Interviewer: The binder, a nanobody, covers a patch of strands, loops and a little helix on the hydrogenase maturation factor HypA from Lachnospiraceae.

The target: MHEMSYIMRLAKMAIDTATSNNAKSVESVSIQVGEMTGLIPEYLKRYYPKAVQGTILEGSMLQIEYLPVLVRCRNCSCEYHPDRSNEYLCPSCHGSGSDLLKGREFLIKNIVIND

The starting nanobody: QVQLVESGGGLVQPGGSLRLSCAASGFTFSSYAMTWVRQAPGKGPEWIATIFSSGATLYADSTKGRFTISRDNAKNTLYLQMTSLKPEDTALYYCARVEGPGSQHEVLEYRGPGTQVTVSS

The predicted pose of the binder on its target:
């Protein structure tokens, strides 16, 4: 199950960060999750307690900012949300080429610690 | 069985161009989004670009407009045209069938063995 492997890698990074800052405990871990990751926030929240059990993160809250896909059209520079209802085409010019602006994130935004 | 085989890599000088090909078999190629990923020595995999079944394309910012993804559904072949190559583009390039929207982990499950691109003077 790929949510569990992602949350375990994130937990390792959060532990390393908390330890480097001499944290006594961790209150919360805030992350950004992009739509293109295919990760479901509800599943990440469900698995988080298991992933952090027995670590400095135990009992901490996982907070998730979900980022929908946002792209820039290469033809007209319009920024838009592509989806399959429009075949991922630009709504302004119907161009097919785009550059990703948001939607692939999987990263720690911040960690709230107790010294 | 799903097979993806990349070709077209090689040694090229900075500023040069290469066209990579990915021959697909064992599935209905035209029905799937396809992607290019690269992995440099000592680094994790890096997503480059995706082309959807509709022909729409999406690029990572790191390509900076130097790469073009395309497909020929009649030939079951995916392409990556690379121009203005730099030493930092040196990597193993592989194609992958997308099982979901751009997930890095899903790309790795259905990938080819890759083709080496080396940019060096």
């Amino acid at each position: 199950m790929h949510e569990m492997s992602y949350i375990m890698r994130l937990a390792k990074m959060a532990i390393d960060t908390a330890t480097s800052n001499n944290a006594k405990s961790v209150e919360s871990v805030s992350i950004q999750v992009g739509e293109m990751t295919g990760l479901i926030p509800e599943y990440l929240k469900r698995y988080y307690p298991k992933a952090v059990q027995g670590t400095i993160l135990e009992g901490s809250m996982l907070q998730i900012e979900y980022l929908p896909v946002l792209v820039r059209c290469r033809n007209c520079s319009c920024e838009y949300h592509p989806d399959r209802s429009n075949e991922y085409l630009c709504p302004s010019c119907h161009g097919s080429g785009s550059d990703l602006l948001k939607g692939r994130e999987f990263l720690i935004k911040n960690i709230v610690i107790n010294d | 069985q799903v097979q993806l085989v990349e070709s077209g890599g090689g040694l090229v000088q900075p500023g040069g161009s290469l066209r990579l090909s990915c021959a697909a078999s064992g599935f209905t190629f035209s029905s799937y989004a396809m992607t290019w990923v690269r992995q440099a020595p000592g680094k994790g995999p890096e997503w480059i670009a995706t082309i959807f079944s509709s022909g729409a394309t999406l690029y990572a910012d790191s390509t900076k407009g130097r790469f073009t993804i395309s497909r020929d559904n009649a030939k079951n072949t995916l392409y990556l045209q690379m121009t203005s190559l730099k030493p930092e583009d040196t990597a193993l390039y592989y194609c992958a069938r997308v099982e979901g929207p751009g997930s890095q982990h899903e790309v790795l499950e259905y990938r080819g063995p890759g083709t080496q691109v080396t940019v060096s003077s």

How do they meet?

Designer: Numbering sequentially along each chain, the binder's CDR2 pairs backbones with target Ser96, Ser98 and Leu100, while framework Trp47 rests against target Met36, Leu100 and Arg104. All structures and outcomes here are computed, not measured.

Interviewer: Is proline 101 to aspartate, in CDR3, expected to keep, gain or lose binding?

Designer: Likely to keep it. Proline grazes target Met36, while aspartate's backbone hydrogen-bonds to target Tyr88. That brings no clear advantage, so the start remains the current lead.

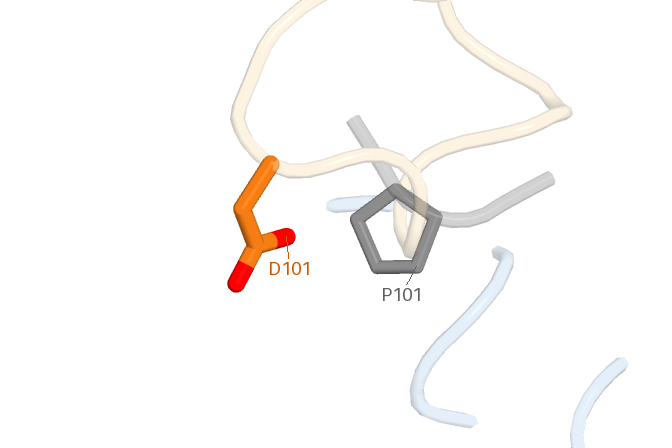
Proline 101 to aspartate, old side chain gray and new orange, with no target residue, blue elsewhere, near enough to draw. The close-ups each come from a single predicted structure, whose polar contacts are dashed; the text counts only contacts that most of the models share.

Interviewer: In what direction, if any, would glycine 102 to tyrosine move binding?

Designer: Upward, by prediction. Glycine hardly reaches the target. In a shifted pose, tyrosine lies against target Glu35, Met36, Val69 and Tyr88 and hydrogen-bonds to Pro82's backbone, probably filling unused space. This candidate becomes the current lead.

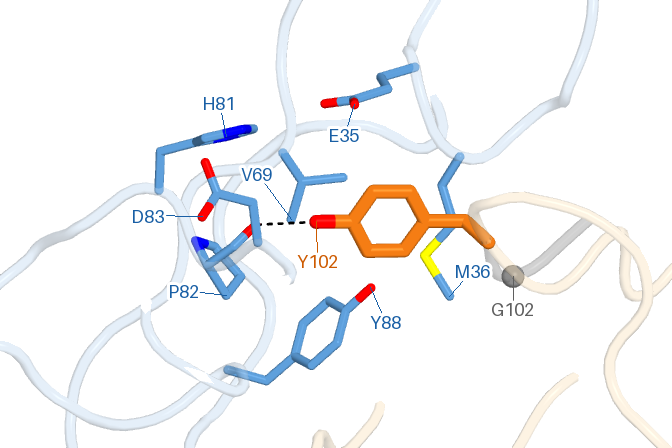
Glycine 102 to tyrosine, with target Glu35, Met36, Val69, Pro82 and Tyr88.

Interviewer: Would you expect alanine 56 to leucine, serine 103 to valine and histidine 105 to aspartate to loosen the hold?

Designer: Yes, the predicted hold loosens greatly, and no reliable pose emerges. Previously, alanine meets target Tyr88, serine skims Met36 and histidine hydrogen-bonds to Arg104. This candidate alone cannot apportion blame.

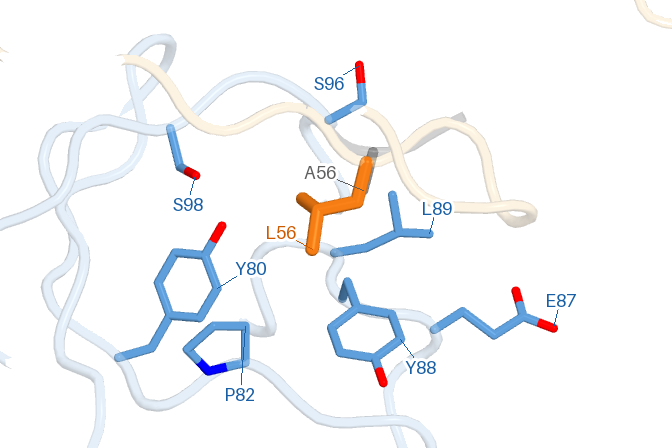
Alanine 56 to leucine, overlaid on the earlier pose, with target Tyr88, Leu89 and Ser96.

Interviewer: Should alanine 56 to histidine, alone, keep, gain or lose binding?

Designer: Likely to lose it heavily, with no dependable pose. This CDR2 alanine tucks against target Tyr88, where a ring may not fit.

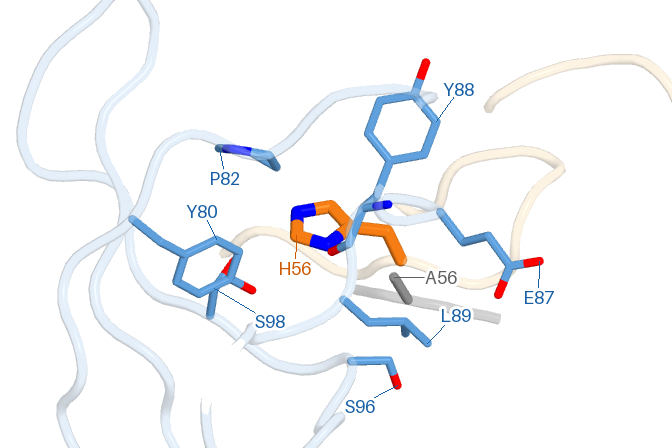
Alanine 56 to histidine, with target Tyr88, Leu89 and Ser96.

Interviewer: Which way, if any, would tyrosine 59 to threonine move binding?

Designer: Downward, as modelled. This CDR2 position keeps its backbone bonds to target Ser98 and Leu100, but trades packing against Arg74 for a hydrogen bond. A broad ring may suit that arginine better.

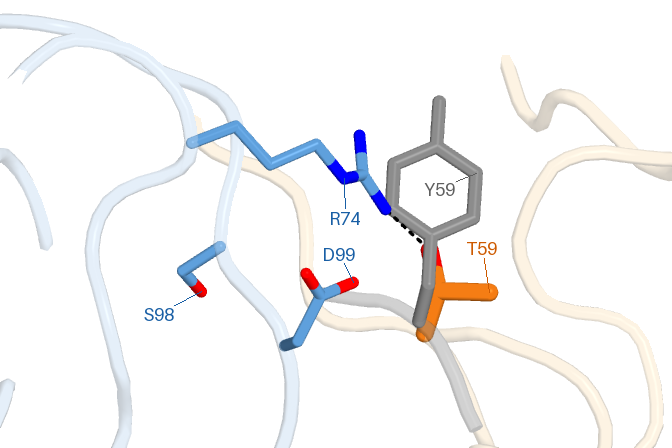
Tyrosine 59 to threonine, with target Arg74, Ser98 and Asp99.

Interviewer: Would leucine 58 to glutamine, tyrosine 102 to leucine and histidine 105 to tryptophan loosen the hold?

Designer: Yes, sharply, in the prediction. The pose moves: position 58 retains only target Val71, position 102 only Met36, and position 105 loses Arg104 without finding a steady partner. The reduced packing probably matters, but no substitution is isolated.

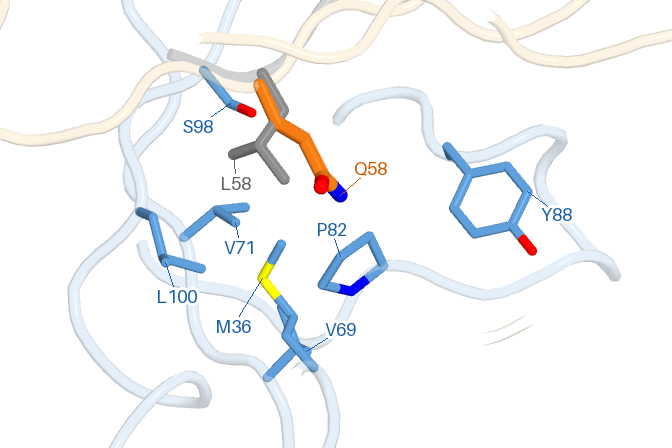
Leucine 58 to glutamine, with target Met36, Val71 and Leu100.

Interviewer: Is glutamine 104 to asparagine, in CDR3, expected to keep, gain or lose binding?

Designer: Likely to keep it. Glutamine leans on target Gly38, whereas the shorter amide only brushes that area, and binder Glu106 gains a salt bridge to target Arg9. The current lead stands.

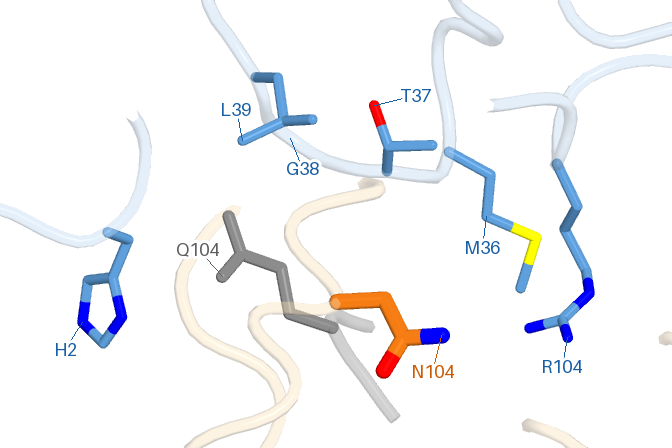
Glutamine 104 to asparagine, with target Met36, Thr37 and Gly38.

Interviewer: Where would serine 54 to alanine, glycine 55 to alanine and threonine 57 to valine move binding?

Designer: Downward, by prediction. CDR2's backbone pairing survives, and position 55 still skims target Ser96. But the hydroxyls at 54 and 57 disappear, along with their hydrogen bonds to the backbones of target Glu87 and Ser96. That is a plausible cost, though the effects are inseparable.

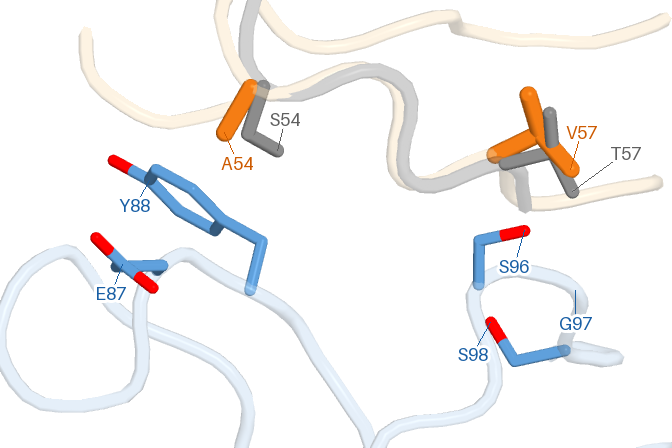
Threonine 57 to valine and serine 54 to alanine, with target Glu87, Ser96 and Ser98.

Interviewer: Would glutamine 104 to threonine loosen the hold?

Designer: No, the predicted hold is about unchanged. Contact moves from target Gly38 to Met36, and binder His105 loses its hydrogen bond to target Arg104. The position seems tolerant, and the current lead keeps glutamine.

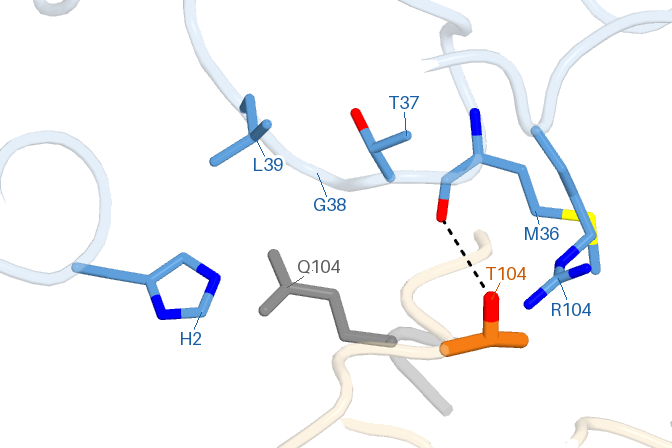
Glutamine 104 to threonine, with target Met36, Gly38 and Arg104.

Interviewer: Should phenylalanine 52 to isoleucine keep, gain or lose binding?

Designer: Likely to lose a great deal. This CDR2 phenylalanine sits against target Tyr88, and isoleucine yields no trustworthy pose. I infer that aromatic contact matters beyond simple hydrophobicity.

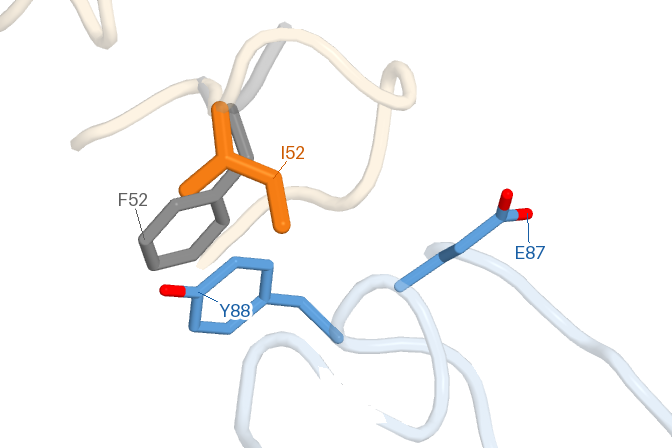
Phenylalanine 52 to isoleucine, overlaid on the earlier pose, with target Glu87 and Tyr88.

Interviewer: In what direction, if any, would alanine 56 to valine move binding?

Designer: Steeply downward, as modelled, leaving the pose uncertain. Valine, like histidine, is bulkier than alanine, suggesting little room beside target Tyr88 even for a nonpolar group.

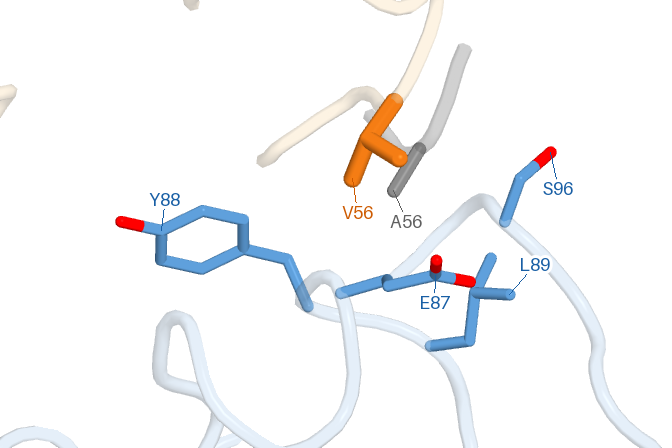
Alanine 56 to valine, with target Tyr88, Leu89 and Ser96.

Interviewer: Would tyrosine 59 to aspartate loosen the hold?

Designer: Yes, it is predicted to loosen. Aspartate forms a salt bridge with target Arg74, but approaches negatively charged Asp99 and loses the backbone bond to Leu100. Since threonine also falls short, the missing ring may be the shared cost.

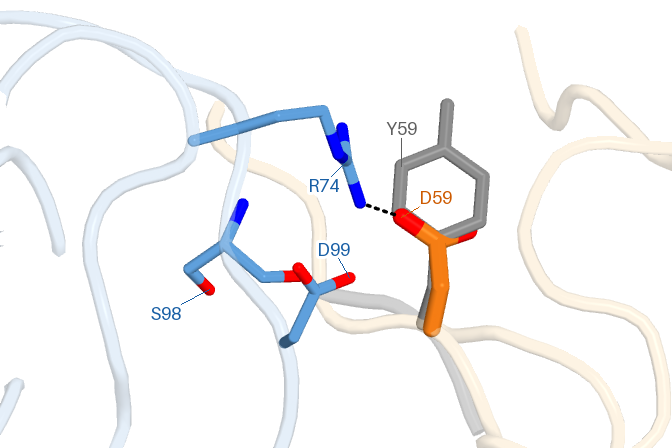
Tyrosine 59 to aspartate, with target Arg74, Ser98 and Asp99.

Interviewer: Is leucine 58 to isoleucine expected to keep, gain or lose binding?

Designer: Likely to gain. Leucine touches target Met36, Val71, Ser98, Asp99 and Leu100; isoleucine keeps only Val71 and Leu100, while binder Glu106 gains a salt bridge to target Arg9. The contacts don't clearly explain the gain, though beta branching may favor CDR2's strand-like backbone. This becomes the current lead.

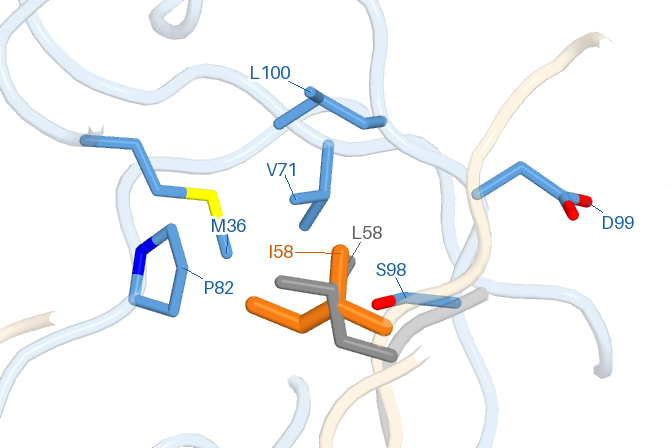
Leucine 58 to isoleucine, with target Met36, Val71 and Leu100.

Interviewer: Which way, if any, would tyrosine 102 to isoleucine, serine 103 to leucine and histidine 105 to leucine move binding?

Designer: Upward, by prediction, with a shifted pose. Ile102 keeps only target Tyr88, but Leu103, where serine made little contact, reaches target Glu35, His81, Pro82 and Tyr88. Position 105 exchanges a hydrogen bond to target Arg104 for packing against Met36. Binder Glu106 leaves target Tyr6 and Arg9 for a backbone bond with Met36 and a salt bridge with Arg104. Spreading nonpolar contact along CDR3 may help, and all three substitutions enter the current lead.

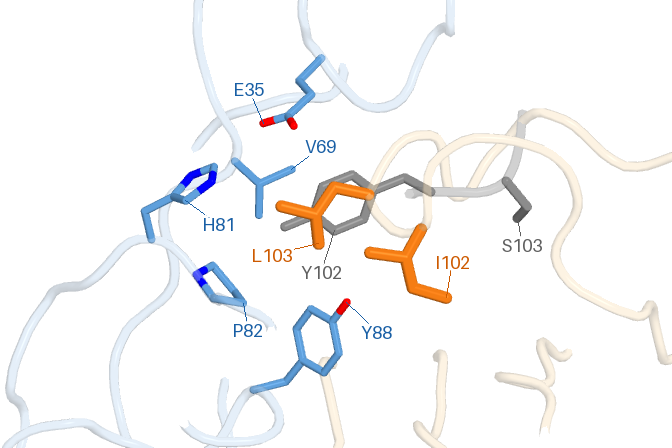
Tyrosine 102 to isoleucine and serine 103 to leucine, with target Glu35, His81, Pro82 and Tyr88.

Interviewer: Would glycine 55 to asparagine, alanine 56 to glutamine and glutamate 106 to tryptophan loosen the hold?

Designer: Yes, severely, as modelled, with no credible pose. Tryptophan cannot replace glutamate's salt bridge to target Arg104, and CDR2 gains bulk near target Ser96 and Tyr88. Crowding at 56 would fit earlier candidates, but any of these could contribute.

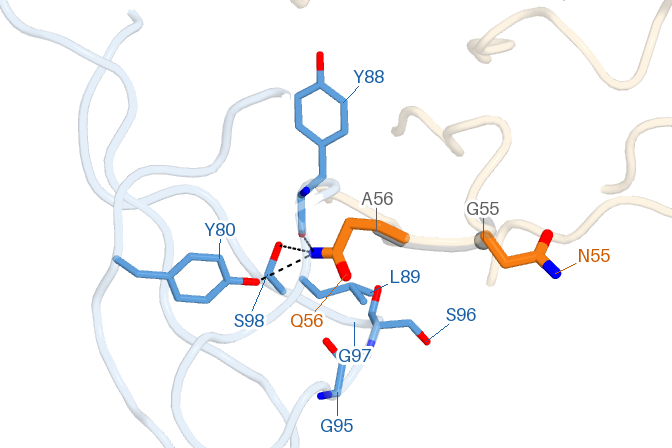
Alanine 56 to glutamine and glycine 55 to asparagine, with target Tyr88, Leu89 and Ser96.

Interviewer: Should reverting leucine 105 to histidine keep, gain or lose binding?

Designer: Likely to lose binding. Histidine still touches target Met36, adding a backbone bond there and contact with Arg104, but binder Leu103 loses target His81, Pro82 and Tyr88. Leucine at 105 may help seat the rest of the loop.

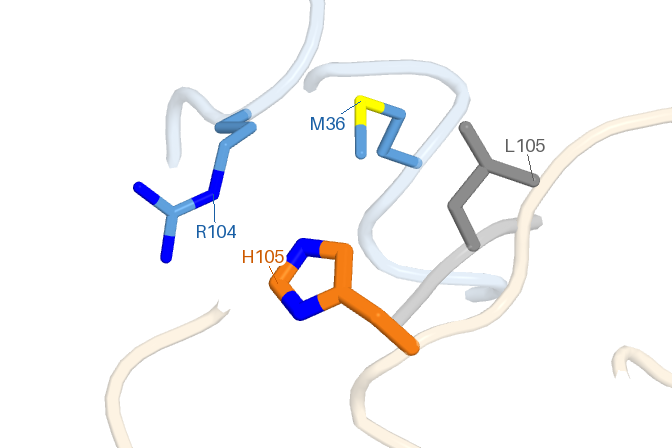
Leucine 105 to histidine, with target Met36 and Arg104.

Interviewer: Which candidate is best overall?

Designer: The one carrying leucine 58 to isoleucine, glycine 102 to isoleucine, serine 103 to leucine and histidine 105 to leucine. It has a confident modelled interface and is predicted to bind far better than the start.

Its sequence: QVQLVESGGGLVQPGGSLRLSCAASGFTFSSYAMTWVRQAPGKGPEWIATIFSSGATIYADSTKGRFTISRDNAKNTLYLQMTSLKPEDTALYYCARVEGPILQLEVLEYRGPGTQVTVSS

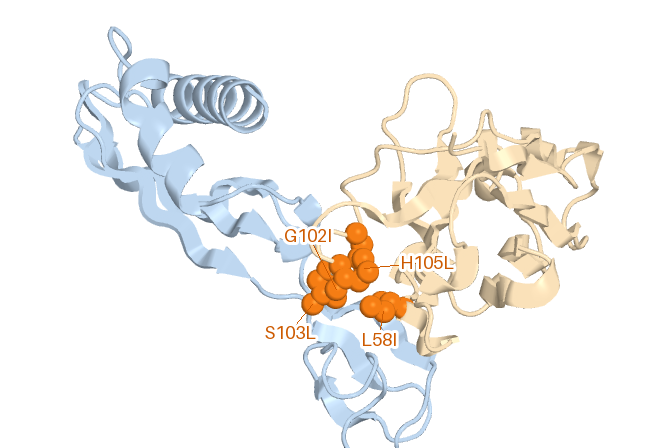
The whole final complex, target pale blue and binder pale orange, with side chains that differ from the start as orange spheres.

Interviewer: What does this target want from a binder?

Designer: The predictions favor a CDR2 whose backbone pairs with target Ser96, Ser98 and Leu100, alongside framework Trp47. They favor aromatic Phe52 and small Ala56 against target Tyr88, Ile58 against target Val71 and Leu100, Tyr59 against target Arg74, and probably hydroxyls at 54 and 57.

In CDR3, they favor nonpolar Ile102, Leu103 and Leu105 as a set covering target Tyr88, Pro82 and Met36, with acidic Glu106 beside target Arg104. Binder position 104 tolerates asparagine or threonine. They disfavor added bulk at 56 and losing the rings at 52 or 59, even when position 59 gains a hydrogen bond or salt bridge in exchange.